# Substitutions in a nanobody against a CinA C-terminal domain-containing protein

The target is a CinA C-terminal domain-containing protein from an unclassified Porphyromonas.

Target sequence: MEELIERIHTLCLKTKLTLATAESCTGGRLASLLTSISGASNVFRSGVIAYSADCKTSLLGVSADLITKHTVVSSEVAEAMACGVTQLIKADIGLATTGIAGPTGGTKQTPVGSVWIALNYREKTSSRLLHLSGNRAEIIEQTCHELLTELRQMLQTLADE

Starting nanobody, numbered sequentially rather than by an antibody scheme: QVQLVETGGGLVQPGGSLRLSCTASGFISNVFRVTWYRQAPGKQRELVAVIYIKFGITNYTDSVRGRFTISRDNTKNMVYLQMNSLKPEDTAVYYCNVNSNSSWGQGTQVTVSS

In silico complex, binder last:
Amino acid sequence: MEELIERIHTLCLKTKLTLATAESCTGGRLASLLTSISGASNVFRSGVIAYSADCKTSLLGVSADLITKHTVVSSEVAEAMACGVTQLIKADIGLATTGIAGPTGGTKQTPVGSVWIALNYREKTSSRLLHLSGNRAEIIEQTCHELLTELRQMLQTLADE
Amino acid sequence: QVQLVETGGGLVQPGGSLRLSCTASGFISNVFRVTWYRQAPGKQRELVAVIYIKFGITNYTDSVRGRFTISRDNTKNMVYLQMNSLKPEDTAVYYCNVNSNSSWGQGTQVTVSS
Repeated sequence: MEELIERIHTLCLKTKLTLATAESCTGGRLASLLTSISGASNVFRSGVIAYSADCKTSLLGVSADLITKHTVVSSEVAEAMACGVTQLIKADIGLATTGIAGPTGGTKQTPVGSVWIALNYREKTSSRLLHLSGNRAEIIEQTCHELLTELRQMLQTLADE
Repeated sequence: QVQLVETGGGLVQPGGSLRLSCTASGFISNVFRVTWYRQAPGKQRELVAVIYIKFGITNYTDSVRGRFTISRDNTKNMVYLQMNSLKPEDTAVYYCNVNSNSSWGQGTQVTVSS
């Protein structure tokens, strides 16, 4: 993890890109990791913890209709969170997490460890569903690791252009 | 989940061209990237090219840069690898993969031989 954060920081400086986070199930852990390094303020601008459904609407502009149609554990809501935080913070990249960290709150359709990660860049948003195992803390940590790994790979590709 | 099928391989002379296709047999709306890999006999599987589907960002390994082009057909849900100026060293089984999935298809054989 520490090496991954250092690499993201270096790549963000090289590409001159800034970051914002929109967290639900990760509860601020993603922002904590991104700020764990000296000089993080050059890269990380701000994060929002939109933990309840109504706060996703009021803080990030996620449509209440979108939440009703798709639930908060969906690609649509995760992508809207990433887009919303990018616009709110005026960052270059928005990162979002929403899902079921457990041990309760799962269903047959959306079991514990079902987590959507999303990334917004240049007004385009991509997302992916994770299928994670472990306790609550392990699911949160794995979510952060997967999203930060996707970010690092994308930043590396941008840096090589 | 998503199943990918590689097609378009074949036997070609040095300097020739082939176009590989990576087609999805399922739903792929939730894809960050598609990557082409290749594996020559007795060698490790190596990255060839990558495309970030939504962002349109691409990259290549140095040995193919300027000769190979990765692209997407938005209307057909397909990813292509256009291979020009083919060399004997490009002989391998070519695989596509989505988001570094641990599952691999059968690949498509490319053979460059006079």

All structures and binding effects described here are computed predictions, not measurements.

## Variant 1: N99S

Swap in N99S and the nanobody ends up a stronger predicted binder. In CDR3, Asn99 rests against the target's Arg128, whereas Ser99 hydrogen-bonds to Glu150. The binder's Phe32 also gains contact with target Ile117. This comparison alone cannot say which change matters. N99S is carried forward.

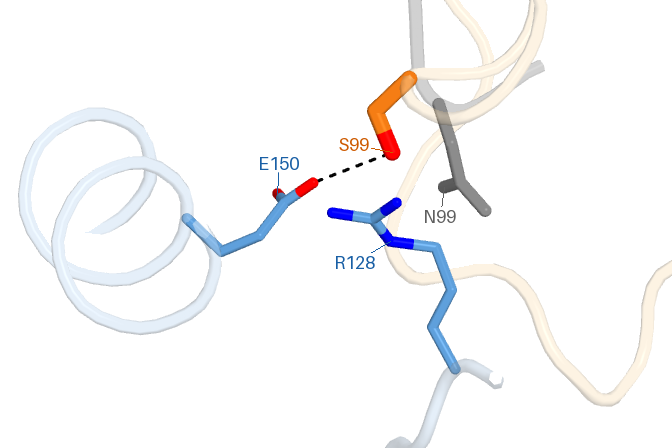
N99S, with the old side chain in gray, the new one in orange, and target Arg128 and Glu150 in blue. Each close-up shows one of several predicted models, with close polar atoms joined by dashes; the text goes by what most predictions agree on, which may be fewer bonds.

## Variant 2: S99G

The binder carrying S99G is predicted to match the best design so far. Glycine gives up the hydrogen bond to target Glu150 and makes no lasting contact of its own, which suggests that the bond contributes little. Ser99 stays.

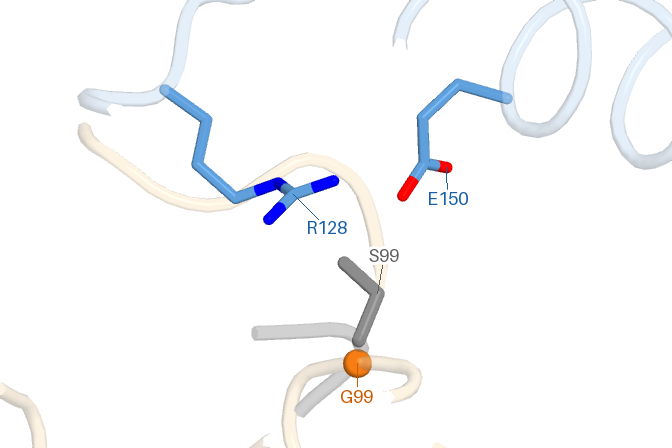
S99G beside target Arg128 and Glu150.

## Variant 3: I57T

With I57T, the binder is a far weaker predicted hit than the best design so far. Ile57 in CDR2 lies against target Tyr121, Thr157 and Leu158; with threonine, no reliable binding arrangement emerges. A smaller, more polar side chain probably suits this largely hydrophobic patch poorly. Ile57 is kept.

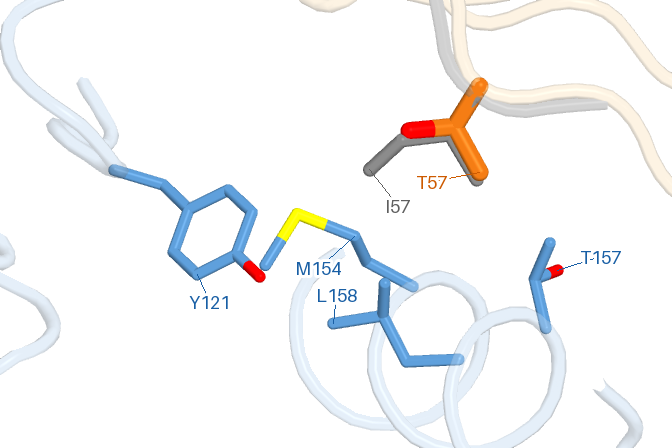
I57T laid onto the earlier design's pose, with target Tyr121, Met154, Thr157 and Leu158.

## Variant 4: N30Y

Swapping in N30Y leaves predicted binding about level with the best design so far. Asn30 in CDR1 touches target Trp116 and hydrogen-bonds to Ser127. Tyrosine keeps the Trp116 contact and reaches Ser75 but loses the bond, perhaps an even trade. Asn30 remains.

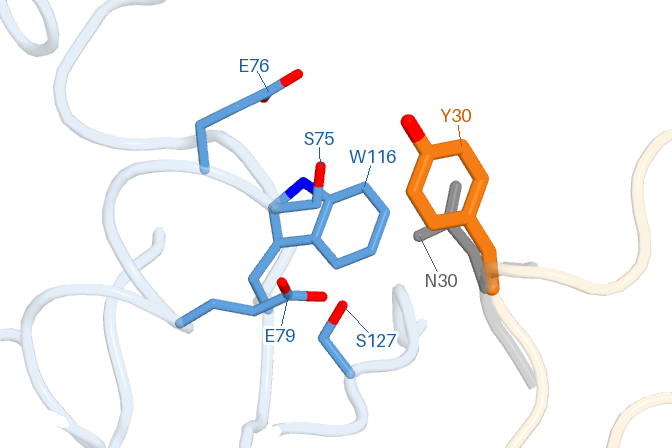
N30Y near target Ser75, Trp116 and Ser127.

## Variant 5: N30I

Carrying N30I, the binder underperforms the best design so far in predicted binding. Isoleucine loses asparagine's contact with target Trp116 and its bond to Ser127, and only grazes Ser127 and Arg128. Elsewhere, binder Lys54 gains a hydrogen bond to the backbone of target Thr125, while binder Ser99 loses its bond to Glu150. Leaving Trp116 with little in return may explain the decline. The substitution is dropped.

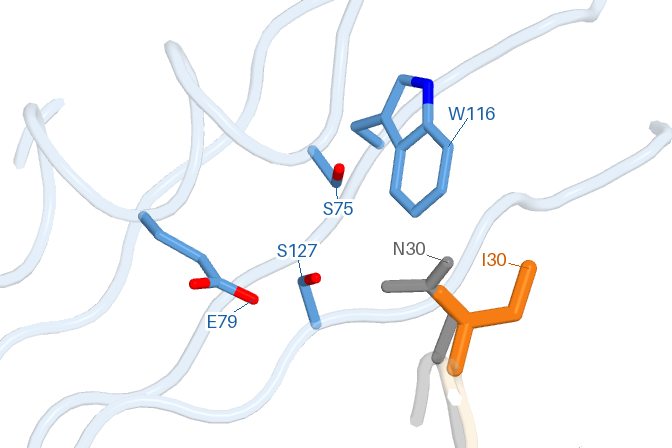
N30I with target Ser75, Glu79, Trp116 and Ser127.

## Variant 6: R33Y

The R33Y binder is computed to be a much weaker hit than the best design so far. Arg33 in CDR1 forms a salt bridge with Glu150 and leans on Gln153, both on a target helix. The tyrosine variant cannot be placed with confidence. Its long, rigid ring may be unable to present a polar group to these partners. Arg33 stays.

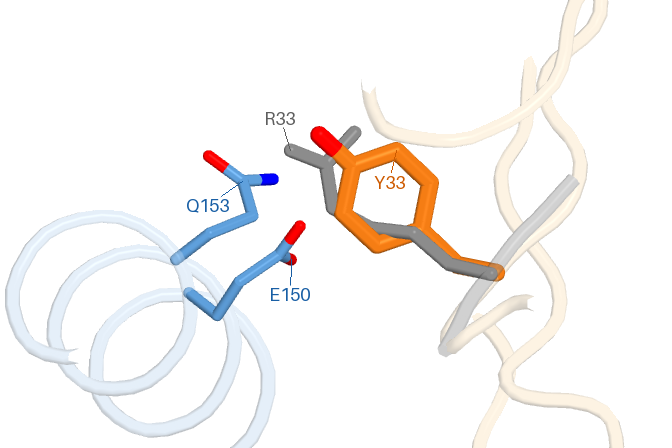
R33Y facing target Glu150 and Gln153.

## Variant 7: F32H

Swap in F32H and predicted binding ends up far weaker. Phe32 in CDR1 nestles among the target's strand residues Ile117 to Leu119 and Ser126 to Arg128, and helix residue Glu150. Histidine yields no dependable model of the complex, plausibly because its smaller, polar ring is costly to bury here. Phe32 is retained.

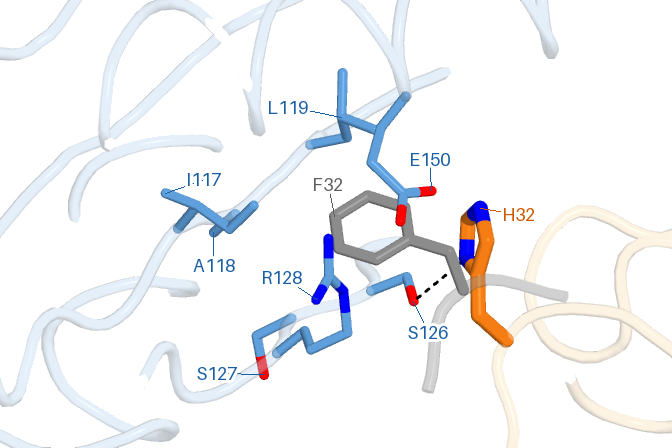
F32H among target Ile117 to Leu119, Ser126 to Arg128, and Glu150.

## Variant 8: K54H

The binder carrying K54H is predicted to outperform the best design so far. At this CDR2 position, lysine and histidine both lie against target Thr125 and Ser126, so the contacts do not explain the gain. A compact, mostly neutral ring might settle on the strand more easily than a flexible, charged chain. K54H is carried forward with N99S.

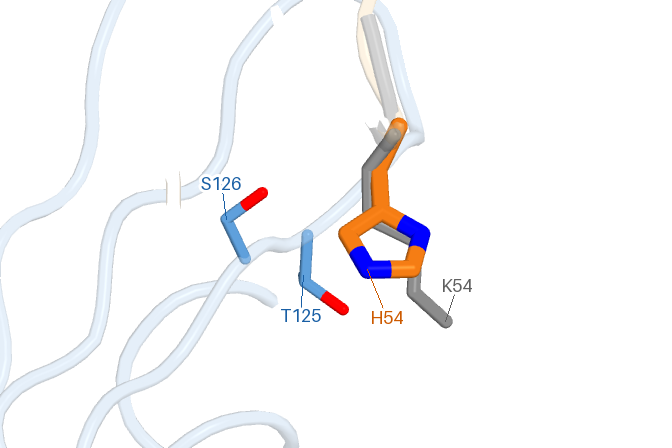
K54H alongside target Thr125 and Ser126.

## Variant 9: S100N

With S100N, the binder is a predicted hit comparable to the best design so far. In CDR3, Asn100 preserves serine's contact with target Arg128 and adds a hydrogen bond to Glu146. That bond may merely replace ones both partners would make with water. Ser100 stays.

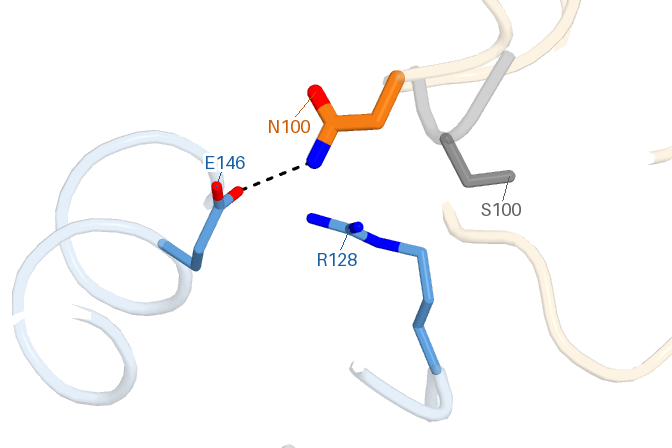
S100N near target Arg128 and Glu146.

## Variant 10: I57P

Swapping in I57P gives a weaker predicted binder. Where isoleucine spans target Tyr121, Thr157 and Leu158, proline touches only Leu158. Its nonpolar ring may be why it fares less badly than threonine, but it has a shorter reach than isoleucine and constrains the backbone. Ile57 remains.

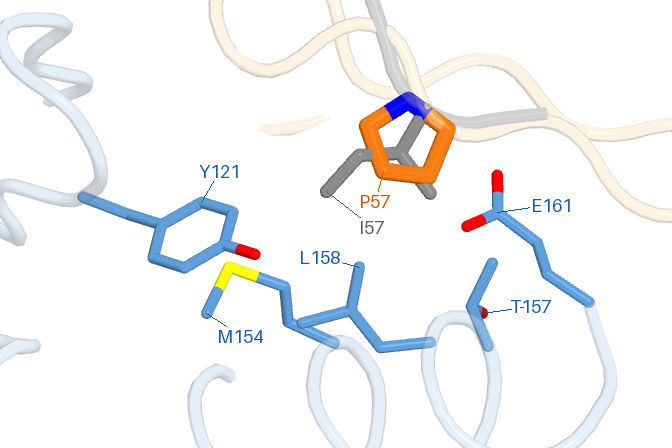
I57P with target Tyr121, Met154, Thr157, Leu158 and Glu161.

## Variant 11: F32Y

Carrying F32Y, the binder falls far below the best design so far in predicted binding. Phenylalanine sits among target Ile117, Leu119, Ser126 to Arg128 and Glu150, and adding just a hydroxyl leaves the binder's placement uncertain. Together with F32H, this suggests a snug site with little tolerance for polar atoms on the ring. Phe32 stays.

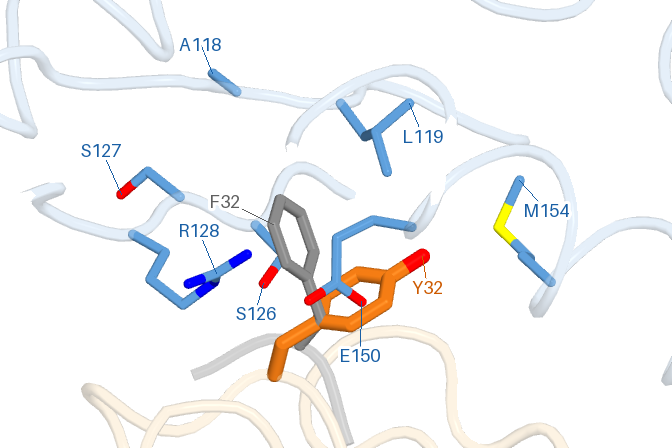
F32Y among target Ala118, Leu119, Ser126 to Arg128, Glu150 and Met154.

## Variant 12: Y52W

The Y52W binder is a far stronger predicted hit than the best design so far. Tyr52 in CDR2 hydrogen-bonds to the backbone of target Gln153 and Met154 and rests on Met154 and Thr157. Tryptophan gives up those backbone bonds, lies across Gln153, Met154 and Thr157, and hydrogen-bonds to Thr157. Nearby, binder Asn59 gains packing against target Asp160, while binder Ile57 loses touch with target Tyr121.

The broader indole probably covers the helix better while still offering a hydrogen-bond donor. Y52W joins N99S and K54H.

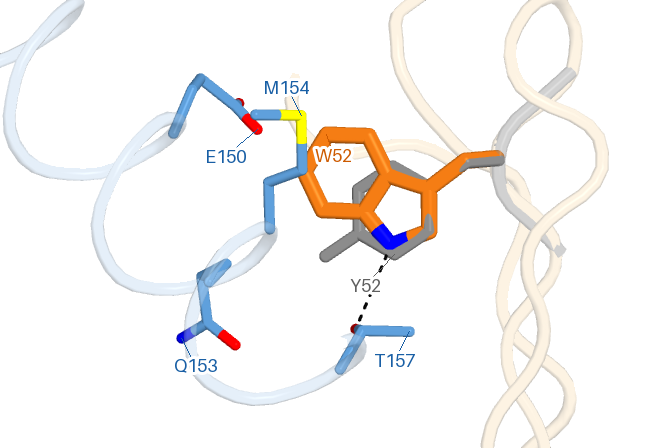
Y52W against target Glu150, Gln153, Met154 and Thr157.

## Variant 13: F55E

Swap in F55E and the binder ends up far weaker in the prediction. Phe55 in CDR2 contacts the target's strands at Leu119, Tyr121 and Lys124 to Ser126, and its helix at Met154. With glutamate, no convincing complex forms. Burying a carboxylate among hydrophobic side chains likely costs more than nearby Lys124 could repay. Phe55 is kept.

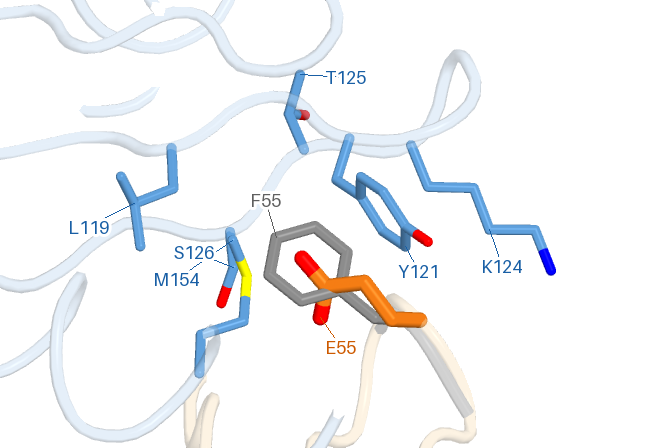
F55E laid onto the earlier design's pose, with target Leu119, Tyr121, Lys124 and Met154.

## Variant 14: F32L

The binder carrying F32L is predicted to underperform the best design so far. Leucine retains much of phenylalanine's surroundings but no longer reaches target Ile117 and Ala118, and binder Val31 loses its backbone hydrogen bond to target Ser126. The penalty is milder than with histidine or tyrosine, suggesting that nonpolar character matters most and the full ring completes the fit. Phe32 remains.

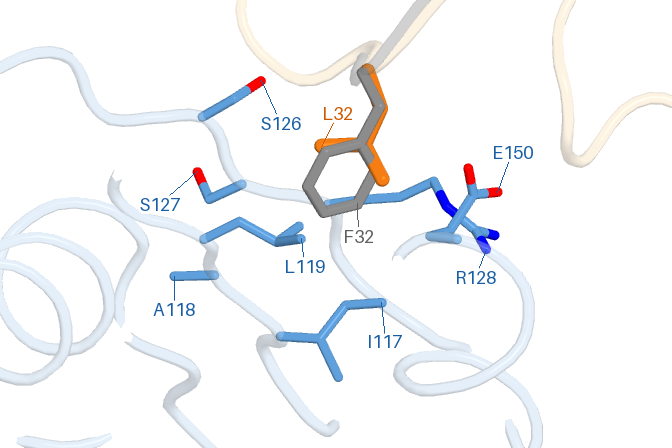
F32L among target Ile117 to Leu119, Ser126 to Arg128, and Glu150.

## Variant 15: F55A

With F55A, the binder is a much weaker predicted hit than the best design so far. Alanine removes the ring that bridges target Leu119, Tyr121 and Met154, and the binding geometry becomes unreliable. Since no charge is introduced this time, losing the hydrophobic bulk appears damaging in itself. Phe55 stays.

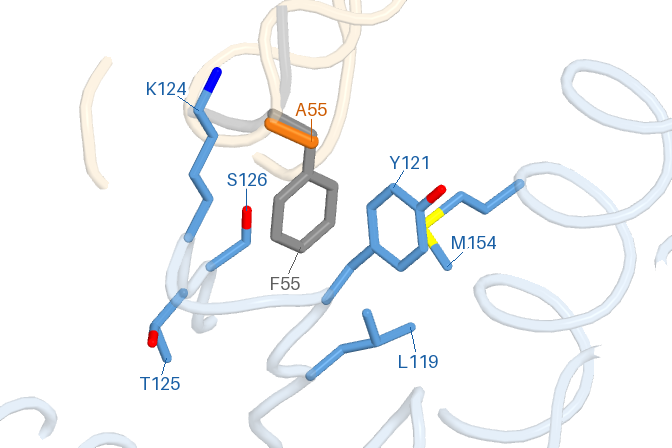
F55A beside target Leu119, Tyr121, Lys124 to Ser126, and Met154.

## Variant 16: S99Q

Swap in S99Q and the nanobody is expected to bind much like the best design so far. Glutamine trades serine's hydrogen bond to target Glu150 for contact with Arg128. The bond again looks dispensable, and there seems to be room for a longer side chain. Ser99 is retained.

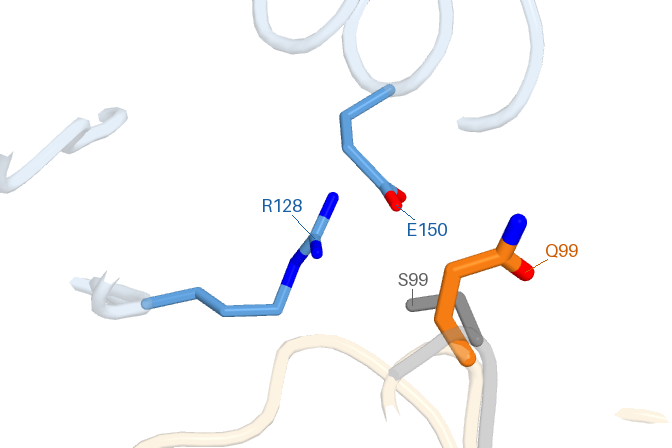
S99Q near target Arg128 and Glu150.

## Variant 17: R33H

Carrying R33H, the binder matches the best design so far in predicted binding. Histidine replaces arginine's salt bridge to target Glu150 and packing against Gln153 with hydrogen bonds to both. Set beside R33Y, this suggests that well-placed polar groups matter more here than a full positive charge. Arg33 stays.

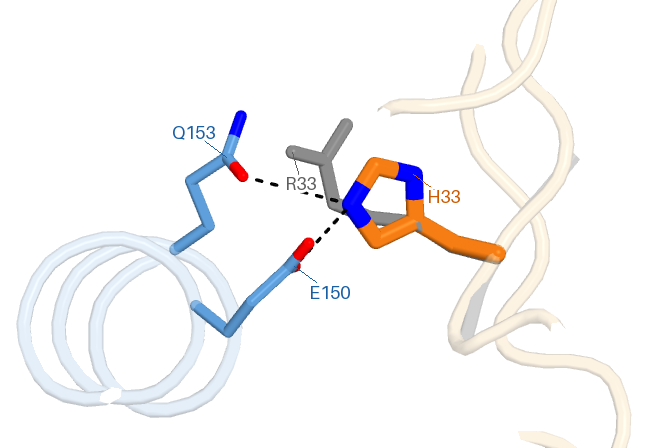
R33H facing target Glu150 and Gln153.

## Variant 18: S99N

The S99N binder is a weaker predicted hit than the best design so far. The restored asparagine only brushes target Glu150, where serine makes a hydrogen bond. Glycine and glutamine also lack that bond without penalty, so the contacts leave asparagine's disadvantage unexplained. Ser99 is kept.

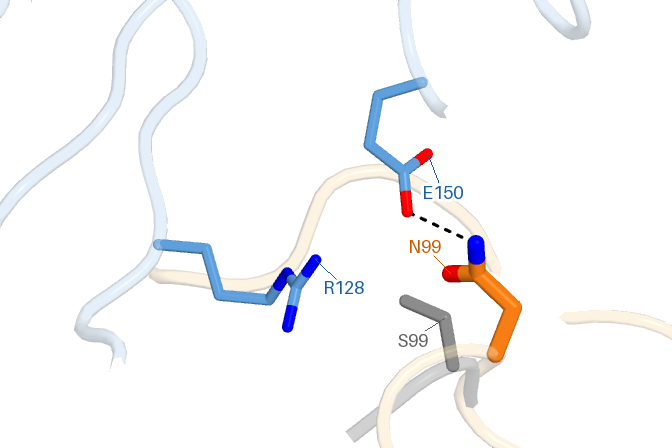
S99N beside target Arg128 and Glu150.

## Final design: Y52W+K54H+N99S

The best design overall is variant 12, carrying Y52W+K54H+N99S. It is predicted to bind far more strongly than the starting nanobody, and its interface is modelled with confidence.

Final sequence: QVQLVETGGGLVQPGGSLRLSCTASGFISNVFRVTWYRQAPGKQRELVAVIWIHFGITNYTDSVRGRFTISRDNTKNMVYLQMNSLKPEDTAVYYCNVSSNSSWGQGTQVTVSS

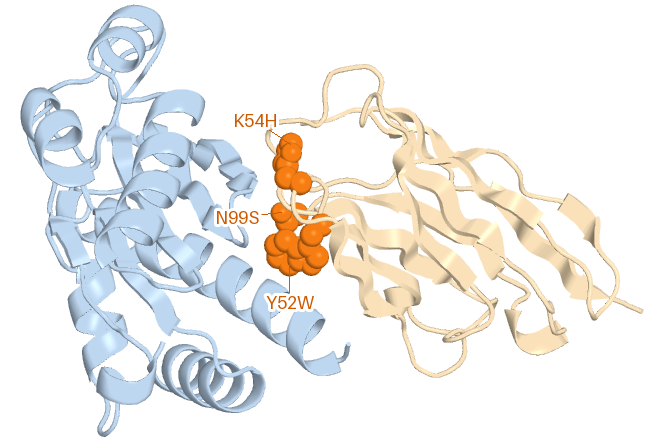
The final complex, with the target in pale blue, the binder in pale orange, and the Y52W+K54H+N99S side chains as orange spheres.

## What this target wants from a binder

The predictions favor a hydrophobic core spanning the target's strands around Leu119 and Ser126 and its helix from Glu150 to Leu158. Binder Phe32 and Phe55 anchor that core, while Trp52 and Ile57 cover the helix. Positions 32 and 55 do best with a nonpolar aromatic ring, 52 with a broad indole, and 57 with a hydrophobic chain of sufficient reach.

Around the core, the predictions favor histidine over lysine at binder position 54, and arginine or histidine at 33 to engage target Glu150 and Gln153. Position 30 accepts asparagine or tyrosine, both of which touch target Trp116. Position 99 accepts serine, glycine or glutamine, and an extra hydrogen bond from position 100 brings no clear predicted gain.

The changes to avoid most, by these predictions, are polar rings at 32, tyrosine at 33, a small or acidic residue at 55, and threonine at 57. Isoleucine at 30, leucine at 32, proline at 57 and asparagine at 99 carry smaller but clear predicted costs.